Changing an antibody against a Mycoplasma BspA family protein

The target is a BspA family leucine-rich repeat surface protein from the Mycoplasma mycoides group.

Target sequence: MAIILKQAIYNADKTECLEIGYFLNSKSEIQIQHMPITIKKVPSALPKEITSLKEAFQANLNKFIDGIQYWDTSNVTDMSFMFNGAQNFNQDISSWKTSKVKNMSFMFSGCRCFNQNISKWDFSRVINISYMFEATNSFKKTYLNLILISYLLEKIERKTL

Starting antibody Fv, with heavy (HC) and light (LC) chains each numbered sequentially: VH: EVQLVESGGGLVQPGGSLRLSCAASGFSLNDYLTHWVRQAPGKGLEWVAATSAKYGITTYADSVKGRFTISADTSKNTAYLQMNSLRAEDTAVYYCARLPLDDDDDDDYWGQGTLVTVSS VL: DIQMTQSPSSLSASVGDRVTITCRASQSIDKYLAWYQQKPGKAPKLLIYSATTLQSGVPSRFSGSRSGTDFTLTISSLQPEDFATYYCQQAYEGITFGQGTKVEIK

The predicted pose of the binder on its target:
């Protein structure tokens, strides 16, 4: 984190994020600080400055991270690796706004328990879904098929040669 | 191709000033953090400063805070390090660099370095 | 203030030897550690980032590992072109380099 704009504050046992931290990453994007893997509660307000949620909850241990269901994600462009390796994670995040997201690579890679219907997310600007559902053993194939169809149709329509 | 080229190094007396330039090509400085890293003769690497041209945000090592100013001119795709109140311990080769910080498969890019000698 | 303590400061080894360089952080830095190689008269070059990820184009004899706040760069079979100084660098809070390890080939 070469330039920290706000330092995260956690409770003593690292189970609750009290204040969300963020920094300028190498591509000069405002990115959320990666949280300790024990975090199970966060503020319900996502700072509007944040455009990258990359790696936010990588390797998280919890089934739920209370507060993220309320996050306004309408300014987010990058959700890559967000839950990479979060084996127990299975929270309903279907309400997130994804219309500006470009990168979802590895977002749920290794999420063995994840089975939420996110097939109605907006994939119109997504250009990278590489390994998004790698090793998601519980994820319904019907959700996956609808997402893949939506992504492929949007990609074909954007190709206007 | 991505290139960074430093210039403006030279001999300067203690208490003097010098401005280094870092001309970037193959990418826009607006899209990446720019770093200055220095290396005294026979010594290790020391980070000096970084900037986001996009946001005009700067950060400095404690050893240079208050004396050095990093800036960028995006219209010339050039970063600058203004060095004031120079001391003998500021003698070093100064590199500008574009450094990756995470798994985004971005390479590091360094200039060739420019020598600054602070001596009576 | 995150300090990076690198050891050894120098070493000599023969071609084919396994070489290990260690770097200890004064506090947790998560995965945000990089290893650089610098040859005389040249700018540094990235070898490993995120503690364990090998940079594209770097030979597979280089590897990185982590145990808590201890980080290790390993060269599995030293080659003549590996004569250089190696630096660790944290990027968790600001940027700090280790003091360097000079590797000399006998």
């Amino acid at each position: 984190m070469a330039i920290i704009l706000k330092q995260a504050i956690y409770n003593a046992d690292k189970t609750e994020c009290l204040e969300i931290g963020y920094f300028l990453n190498s591509k000069s994007e405002i990115q959320i600080q990666h949280m300790p893997i024990t975090i199970k509660k966060v503020p319900s307000a996502l700072p509007k400055e944040i455009t990258s949620l990359k790696e936010a909850f990588q390797a998280n241990l919890n089934k739920f991270i209370d507060g993220i269901q309320y996050w306004d994600t309408s300014n987010v462009t990058d959700m890559s690796f967000m839950f990479n390796g979060a084996q127990n994670f299975n929270q309903d995040i279907s309400s997130w706004k994804t219309s500006k997201v470009k990168n979802m690579s590895f977002m749920f890679s290794g999420c063995r328990c994840f089975n939420q219907n996110i097939s109605k997310w907006d994939f119109s600007r997504v250009i990278n879904i590489s390994y998004m559902f790698e090793a998601t053993n519980s994820f319904k194939k019907t959700y996956l098929n609808l997402i893949l169809i939506s992504y492929l149709l949007e990609k074909i329509e954007r190709k206007t040669l | 191709e991505v290139q960074l080229v430093e210039s403006g190094g030279g001999l300067v007396q203690p208490g003097g000033s010098l401005r280094l330039s870092c001309a970037a090509s193959g990418f826009s400085l607006n899209d990446y953090l720019t770093h200055w890293v220095r290396q005294a003769p026979g010594k290790g690497l020391e980070w000096v400063a970084a900037t986001s041209a996009k946001y005009g945000i700067t950060t400095y090592a404690d050893s240079v805070k208050g004396r050095f100013t990093i800036s960028a001119d995006t219209s010339k795709n050039t970063a600058y390090l203004q060095m004031n109140s120079l001391r003998a311990e500021d003698t070093a080769v100064y590199y500008c660099a574009r450094l990756p910080l995470d798994d985004d498969d971005d390479d590091d890019y360094w200039g060739q370095g420019t020598l600054v000698t602070v001596s009576s | 203030d995150i300090q990076m303590t690198q050891s050894p400061s120098s070493l000599s080894a023969s071609v084919g030897d396994r070489v290990t360089i260690t770097c200890r952080a004064s506090q947790s830095i998560d995965k945000y550690l990089a290893w650089y190689q610098q040859k005389p008269g040249k700018a540094p070059k990235l070898l490993i980032y995120s503690a364990t990820t090998l940079q594209s184009g770097v030979p597979s004899r280089f590897s990185g590992s982590r145990s808590g706040t201890d980080f290790t760069l390993t060269i599995s079979s030293l080659q003549p072109e590996d004569f250089a100084t190696y630096y660790c660098q944290q990027a968790y809070e600001g940027i700090t380099f280790g003091q360097g390890t000079k590797v000399e080939i006998k």

All structures and binding outcomes here are computed predictions, and none has been measured.

Q: HC Leu33, in CDR-H1, rests against target Ile3, Leu24, Asn25, Ser26 and Ser28, and shares a backbone hydrogen bond with Ser26. What does L33A do?

A: Predicted binding is much weaker, and no reliable pose emerges. A lone methyl group probably leaves too much space unfilled.

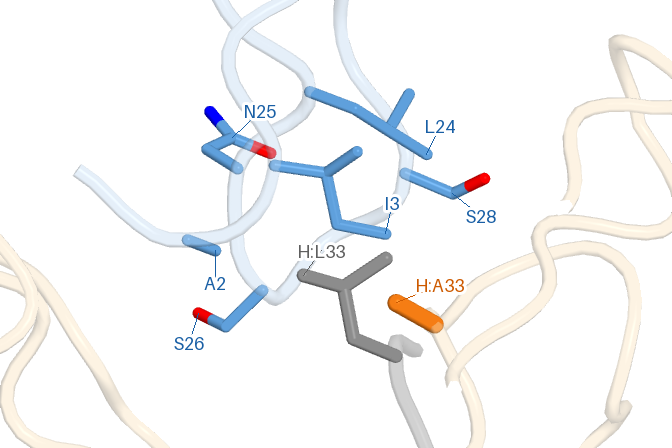
HC L33A near target Ile3, Leu24 and Ser26, with the old side chain gray, the new one orange and the target's residues blue. Throughout, dashed lines are the polar contacts of just the one model drawn; the text counts only contacts that most of the models share.

Q: What about HC L33K, A50G, D103I and D104N together? Besides Leu33's contacts, HC Ala50 touches target Ile3, HC Asp103 sits near the like-charged target Glu55, and HC Asp104 forms salt bridges with target Lys27 and Lys54.

A: This is a large predicted loss, with no dependable pose. Lost packing or lost salt bridges could outweigh any relief of repulsion, but no single change can be blamed.

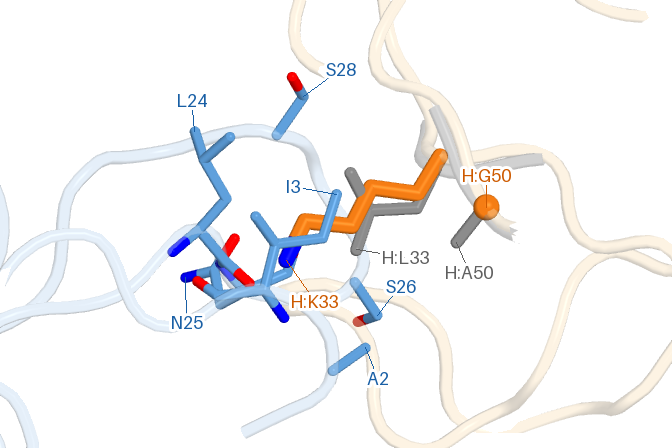
HC L33K and A50G, overlaid on the earlier pose near target Ile3, Leu24 and Ser26.

Q: How does HC L33F fare, placing an aromatic ring where leucine meets target Leu24 to Ser26?

A: It is predicted to be very damaging, and the complex cannot be modelled with confidence. The rigid ring may be too bulky here.

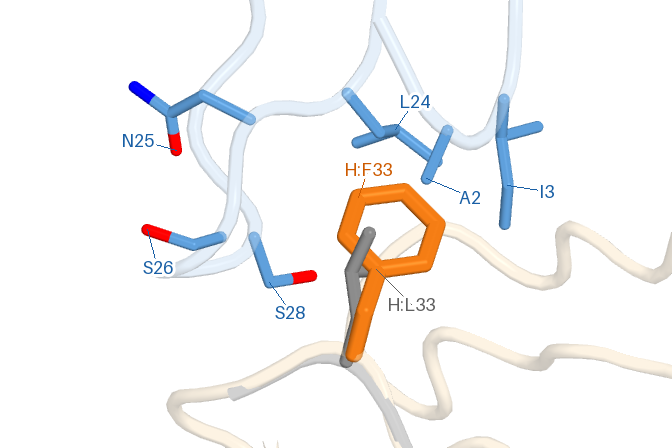
HC L33F, overlaid on the earlier pose near target Leu24, Asn25 and Ser26.

Q: And HC L33S, a small polar side chain against the same stretch?

A: The variant is predicted to bind more weakly. Serine only grazes target Leu24 and Asn25, and LC hydrogen bonds to target His34 and Gln58 disappear. It is probably too short, though the contacts do not explain why it fares better than alanine.

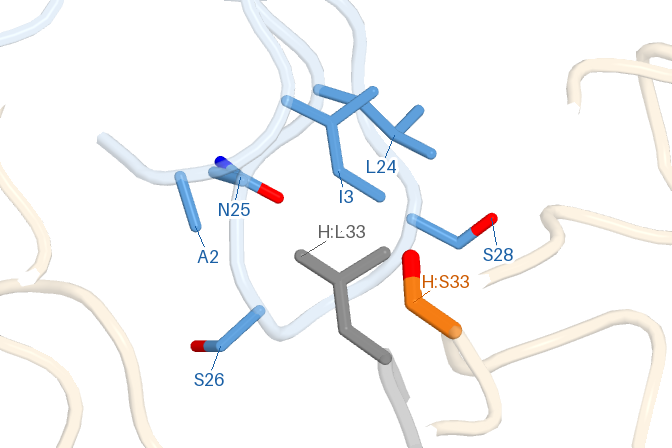
HC L33S beside target Leu24, Asn25 and Ser26.

Q: HC His35 lightly brushes target Ala2. What happens with H35W?

A: Predicted binding is far weaker, with no trustworthy pose. This position usually faces the junction of the antibody's chains, where tryptophan may not fit.

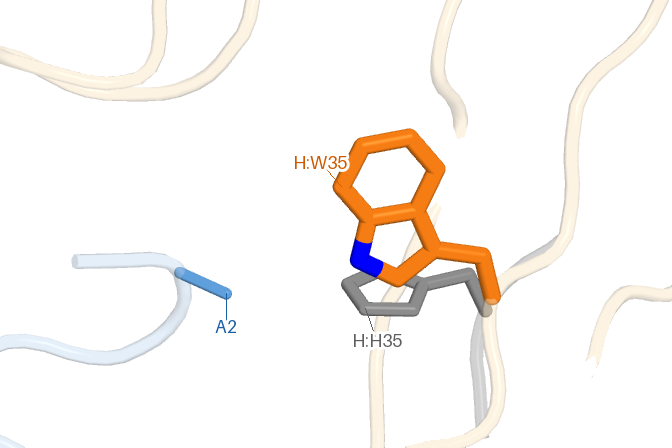
HC H35W, overlaid on the earlier pose near target Ala2.

Q: HC Leu101, in CDR-H3, lies against target Ala2 and Ser26. What does L101W do?

A: It is predicted to be tolerated, without improving on the start. Tryptophan contacts target Phe23, Asn25 and Ser26, while the LC loses its hydrogen bonds to target His34 and Gln58. These effects may cancel.

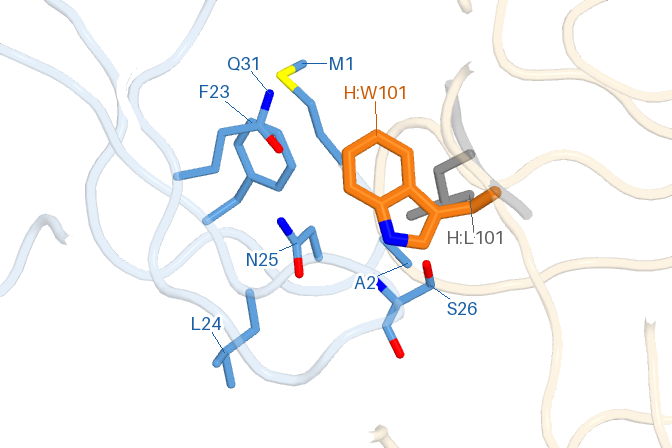
HC L101W among target Ala2, Phe23, Asn25 and Ser26.

Q: What if HC L33N puts an amide in place of the leucine that nestles against target Leu24 to Ser26?

A: Predicted binding is about the same, and leucine stays. Asparagine keeps the backbone bond to target Ser26 and hydrogen-bonds to target Ser28 and the backbone of Asn25. It resembles leucine in size and branching, so it plausibly fits while trading hydrophobic contact for polar bonds.

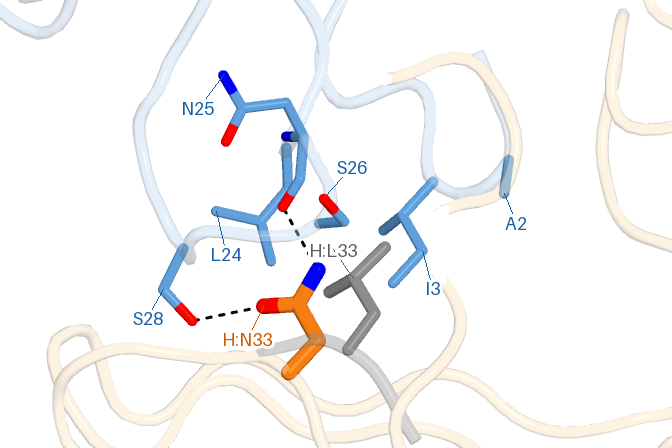
HC L33N beside target Asn25, Ser26 and Ser28.

Q: LC Tyr32, in CDR-L1, leans on target Met1. What is the effect of Y32F?

A: The variant is predicted to bind much more weakly and has no convincing pose. Only a hydroxyl is removed, and the Met1 contact does not explain so large an effect.

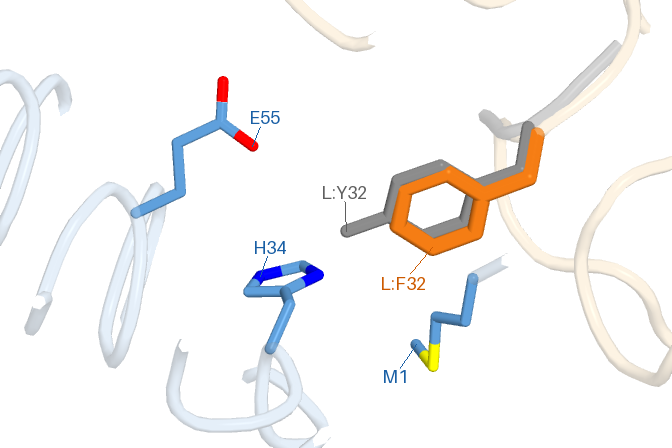
LC Y32F, overlaid on the earlier pose near target Met1, His34 and Glu55.

Q: How do HC Y32F, I57L, L99Y and D104Q fare together? In that order, the old residues touch target Lys27, rest on Leu5 and Leu24, skim Ser26, and pair with Lys27 and Lys54.

A: The set is predicted to be very harmful, leaving the pose uncertain. Lost charge pairing or crowding at HC position 99 could contribute, but the changes cannot be separated.

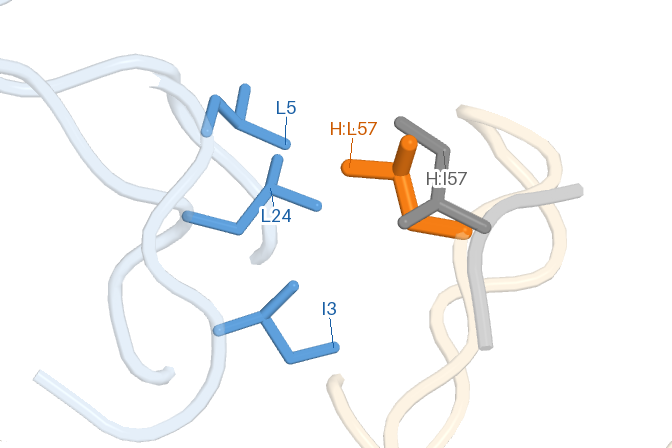
HC I57L, overlaid on the earlier pose near target Ile3, Leu5 and Leu24.

Q: HC Asp31, in CDR-H1, makes only glancing contact with target Ser26, Lys27 and Ser28. What does D31T do?

A: It is predicted to bind more tightly and becomes the best design so far. Threonine just brushes target Lys27 and Ser28, while HC Leu33 loses contact with target Ile3 and LC Tyr32 with target Met1. The contacts offer no clear reason for the gain.

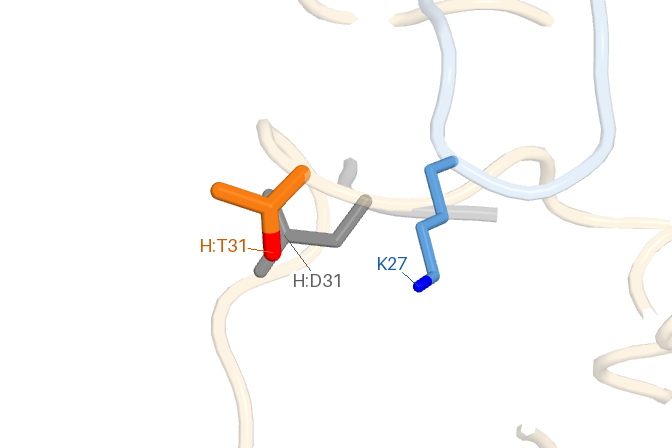
HC D31T beside target Lys27.

Q: With HC Thr31 carried forward, HC Leu33 still meets target Leu24, Asn25, Ser26 and Ser28. What does L33A do in this setting?

A: It is again a large predicted loss without a reliable pose, suggesting that the site still needs filling.

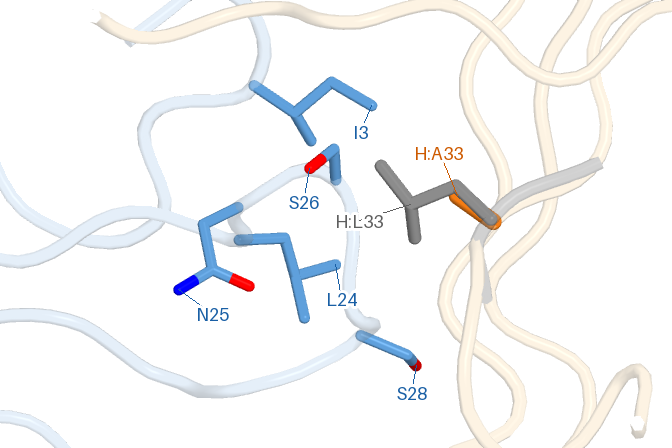
HC L33A, overlaid on the earlier pose near target Leu24, Ser26 and Ser28.

Q: HC Pro100, in CDR-H3, hydrogen-bonds through its backbone to target Ser26. What about P100L?

A: The change is predicted to be harmless but brings no gain, so proline stays. Leucine makes only faint contact with target Ser26, which suggests that neither the ring nor that bond is essential.

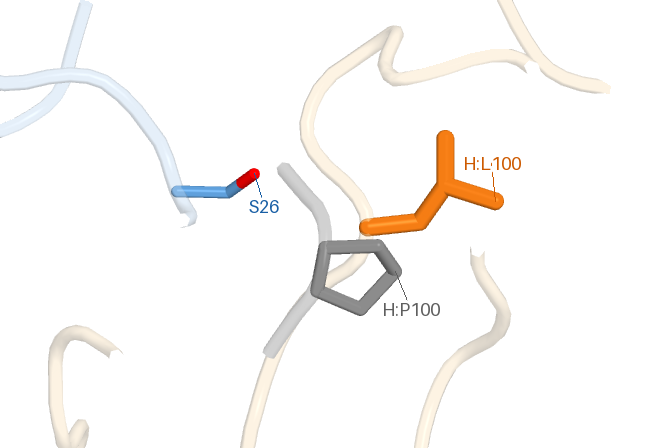
HC P100L beside target Ser26.

Q: HC Leu101 now only skims target Ala2 and Ser26. How does L101K fare?

A: Predicted binding is much weaker, and no pose is dependable. Since tryptophan was tolerated, charge is a likelier cause than size, perhaps through repulsion from target Lys27.

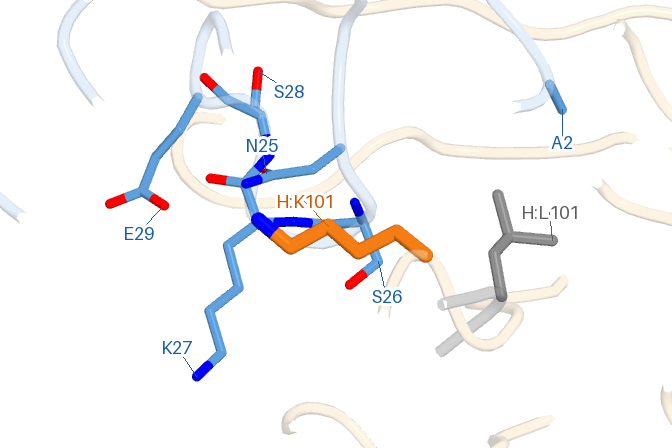
HC L101K, overlaid on the earlier pose near target Ala2, Ser26 and Lys27.

Q: HC Leu99, in CDR-H3, lightly touches target Ser26. What happens with L99M?

A: It is predicted to be very damaging. Target Met1 now lies against the new methionine and HC His35, losing its backbone bond to LC Ala91 and its contact with LC Tyr92. LC Glu93 also leaves target Ile4. The target's N-terminus seems to be drawn out of a better seat on CDR-L3.

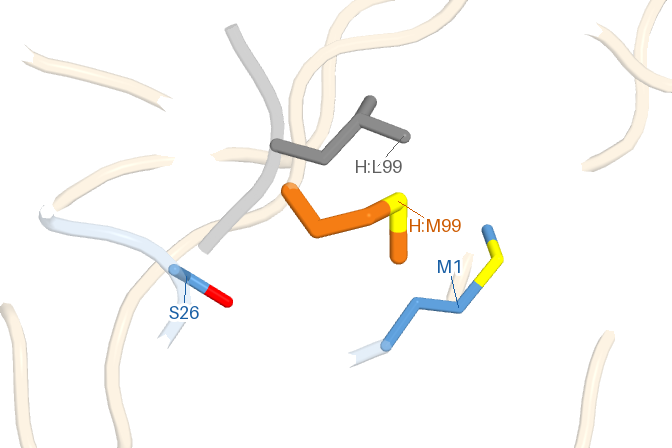
HC L99M with target Met1 and Ser26.

Q: What do HC T31D, Y55R and D105N do together with LC D30E? HC Thr31 grazes target Lys27 and Ser28, and HC Tyr55, in CDR-H2, rests on target Leu24 and Ile30. HC Asp105 and LC Asp30 have no stable target contact.

A: The set is predicted to be advantageous and becomes the best design so far. HC Arg55 keeps the contact with target Ile30, forms a salt bridge with Glu29, and hydrogen-bonds to Thr51 and the Ser28 backbone. HC Lys54 also pairs with target Glu29, and LC Glu30 hydrogen-bonds to target His34. The restored HC Asp31 makes only light contact, and HC Asn105 has no stable partner. The new polar bonds are a plausible cause, but this variant alone cannot divide the credit.

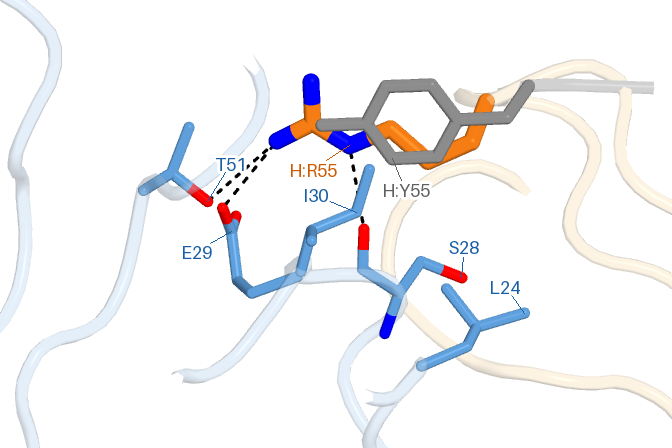
HC Y55R among target Ser28, Glu29, Ile30 and Thr51.

Q: From there, what about HC L101R with LC Y32W, A91L and Y92F? HC Leu101 brushes target Ala2, and both LC tyrosines touch target Met1. LC Tyr32 also hydrogen-bonds to target His34, and LC Ala91 makes backbone bonds with target Met1 and Ala2.

A: The variant is predicted to bind far more weakly, with no credible pose. Crowding around target Met1 or positive charge at HC position 101 could be responsible, though neither is isolated.

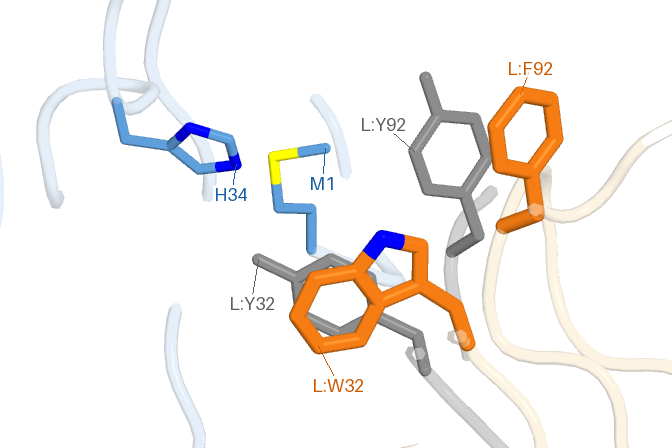
LC Y92F and Y32W, overlaid on the earlier pose near target Met1 and His34.

Q: HC Arg55 engages target Ser28, Glu29, Ile30 and Thr51. What does R55Y do on its own?

A: It is a predicted loss, so arginine stays. Tyrosine settles back on target Leu24 and Ile30 without arginine's polar bonds, and HC Lys54 swaps its salt bridge with target Glu29 for a bond to the Ser28 backbone. This isolates arginine as helpful in the model, probably because it offers both packing and a complementary charge.

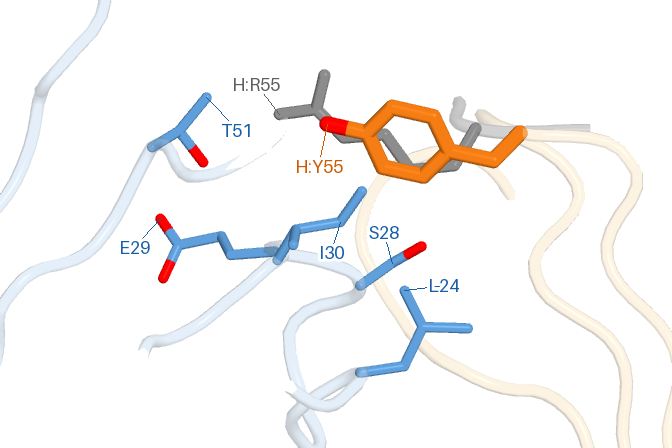
HC R55Y among target Leu24, Glu29, Ile30 and Thr51.

The best design overall carries HC Y55R, HC D105N and LC D30E. It is predicted to bind much more tightly than the start, with a confidently modelled interface.

Final sequence: VH: EVQLVESGGGLVQPGGSLRLSCAASGFSLNDYLTHWVRQAPGKGLEWVAATSAKRGITTYADSVKGRFTISADTSKNTAYLQMNSLRAEDTAVYYCARLPLDDDNDDDYWGQGTLVTVSS VL: DIQMTQSPSSLSASVGDRVTITCRASQSIEKYLAWYQQKPGKAPKLLIYSATTLQSGVPSRFSGSRSGTDFTLTISSLQPEDFATYYCQQAYEGITFGQGTKVEIK

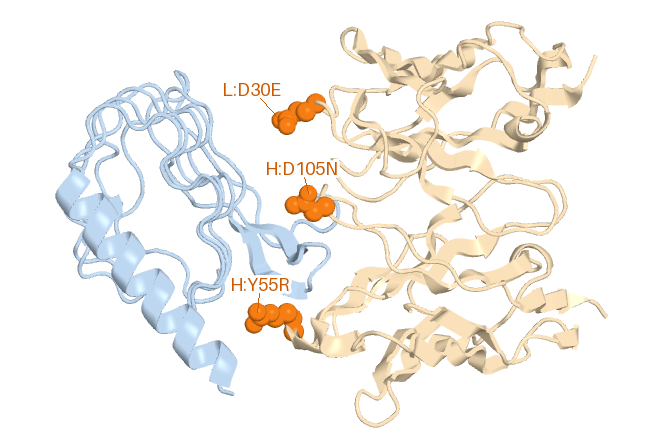
The final complex, with the target pale blue, the binder pale orange and side chains that differ from the start as orange spheres.

For this target, the predictions favor a medium-sized side chain at HC position 33, leucine or asparagine, against target Leu24 to Ser28. They favor arginine over tyrosine at HC position 55, facing target Glu29. In the final model, HC Ile57 covers target Leu5 and Leu24, and HC Asp103 and Asp106 pair with target Lys27, though none was tested alone. The target's N-terminus is held by the backbones of LC Ala91 and Gly94 and flanked by LC Tyr32 and Tyr92.

The predictions argue against very small or aromatic residues at HC position 33, tryptophan at HC 35, methionine at HC 99, lysine at HC 101 and removing the hydroxyl of LC Tyr32. Leucine at HC 100 and tryptophan at HC 101 are tolerated but offer no predicted gain.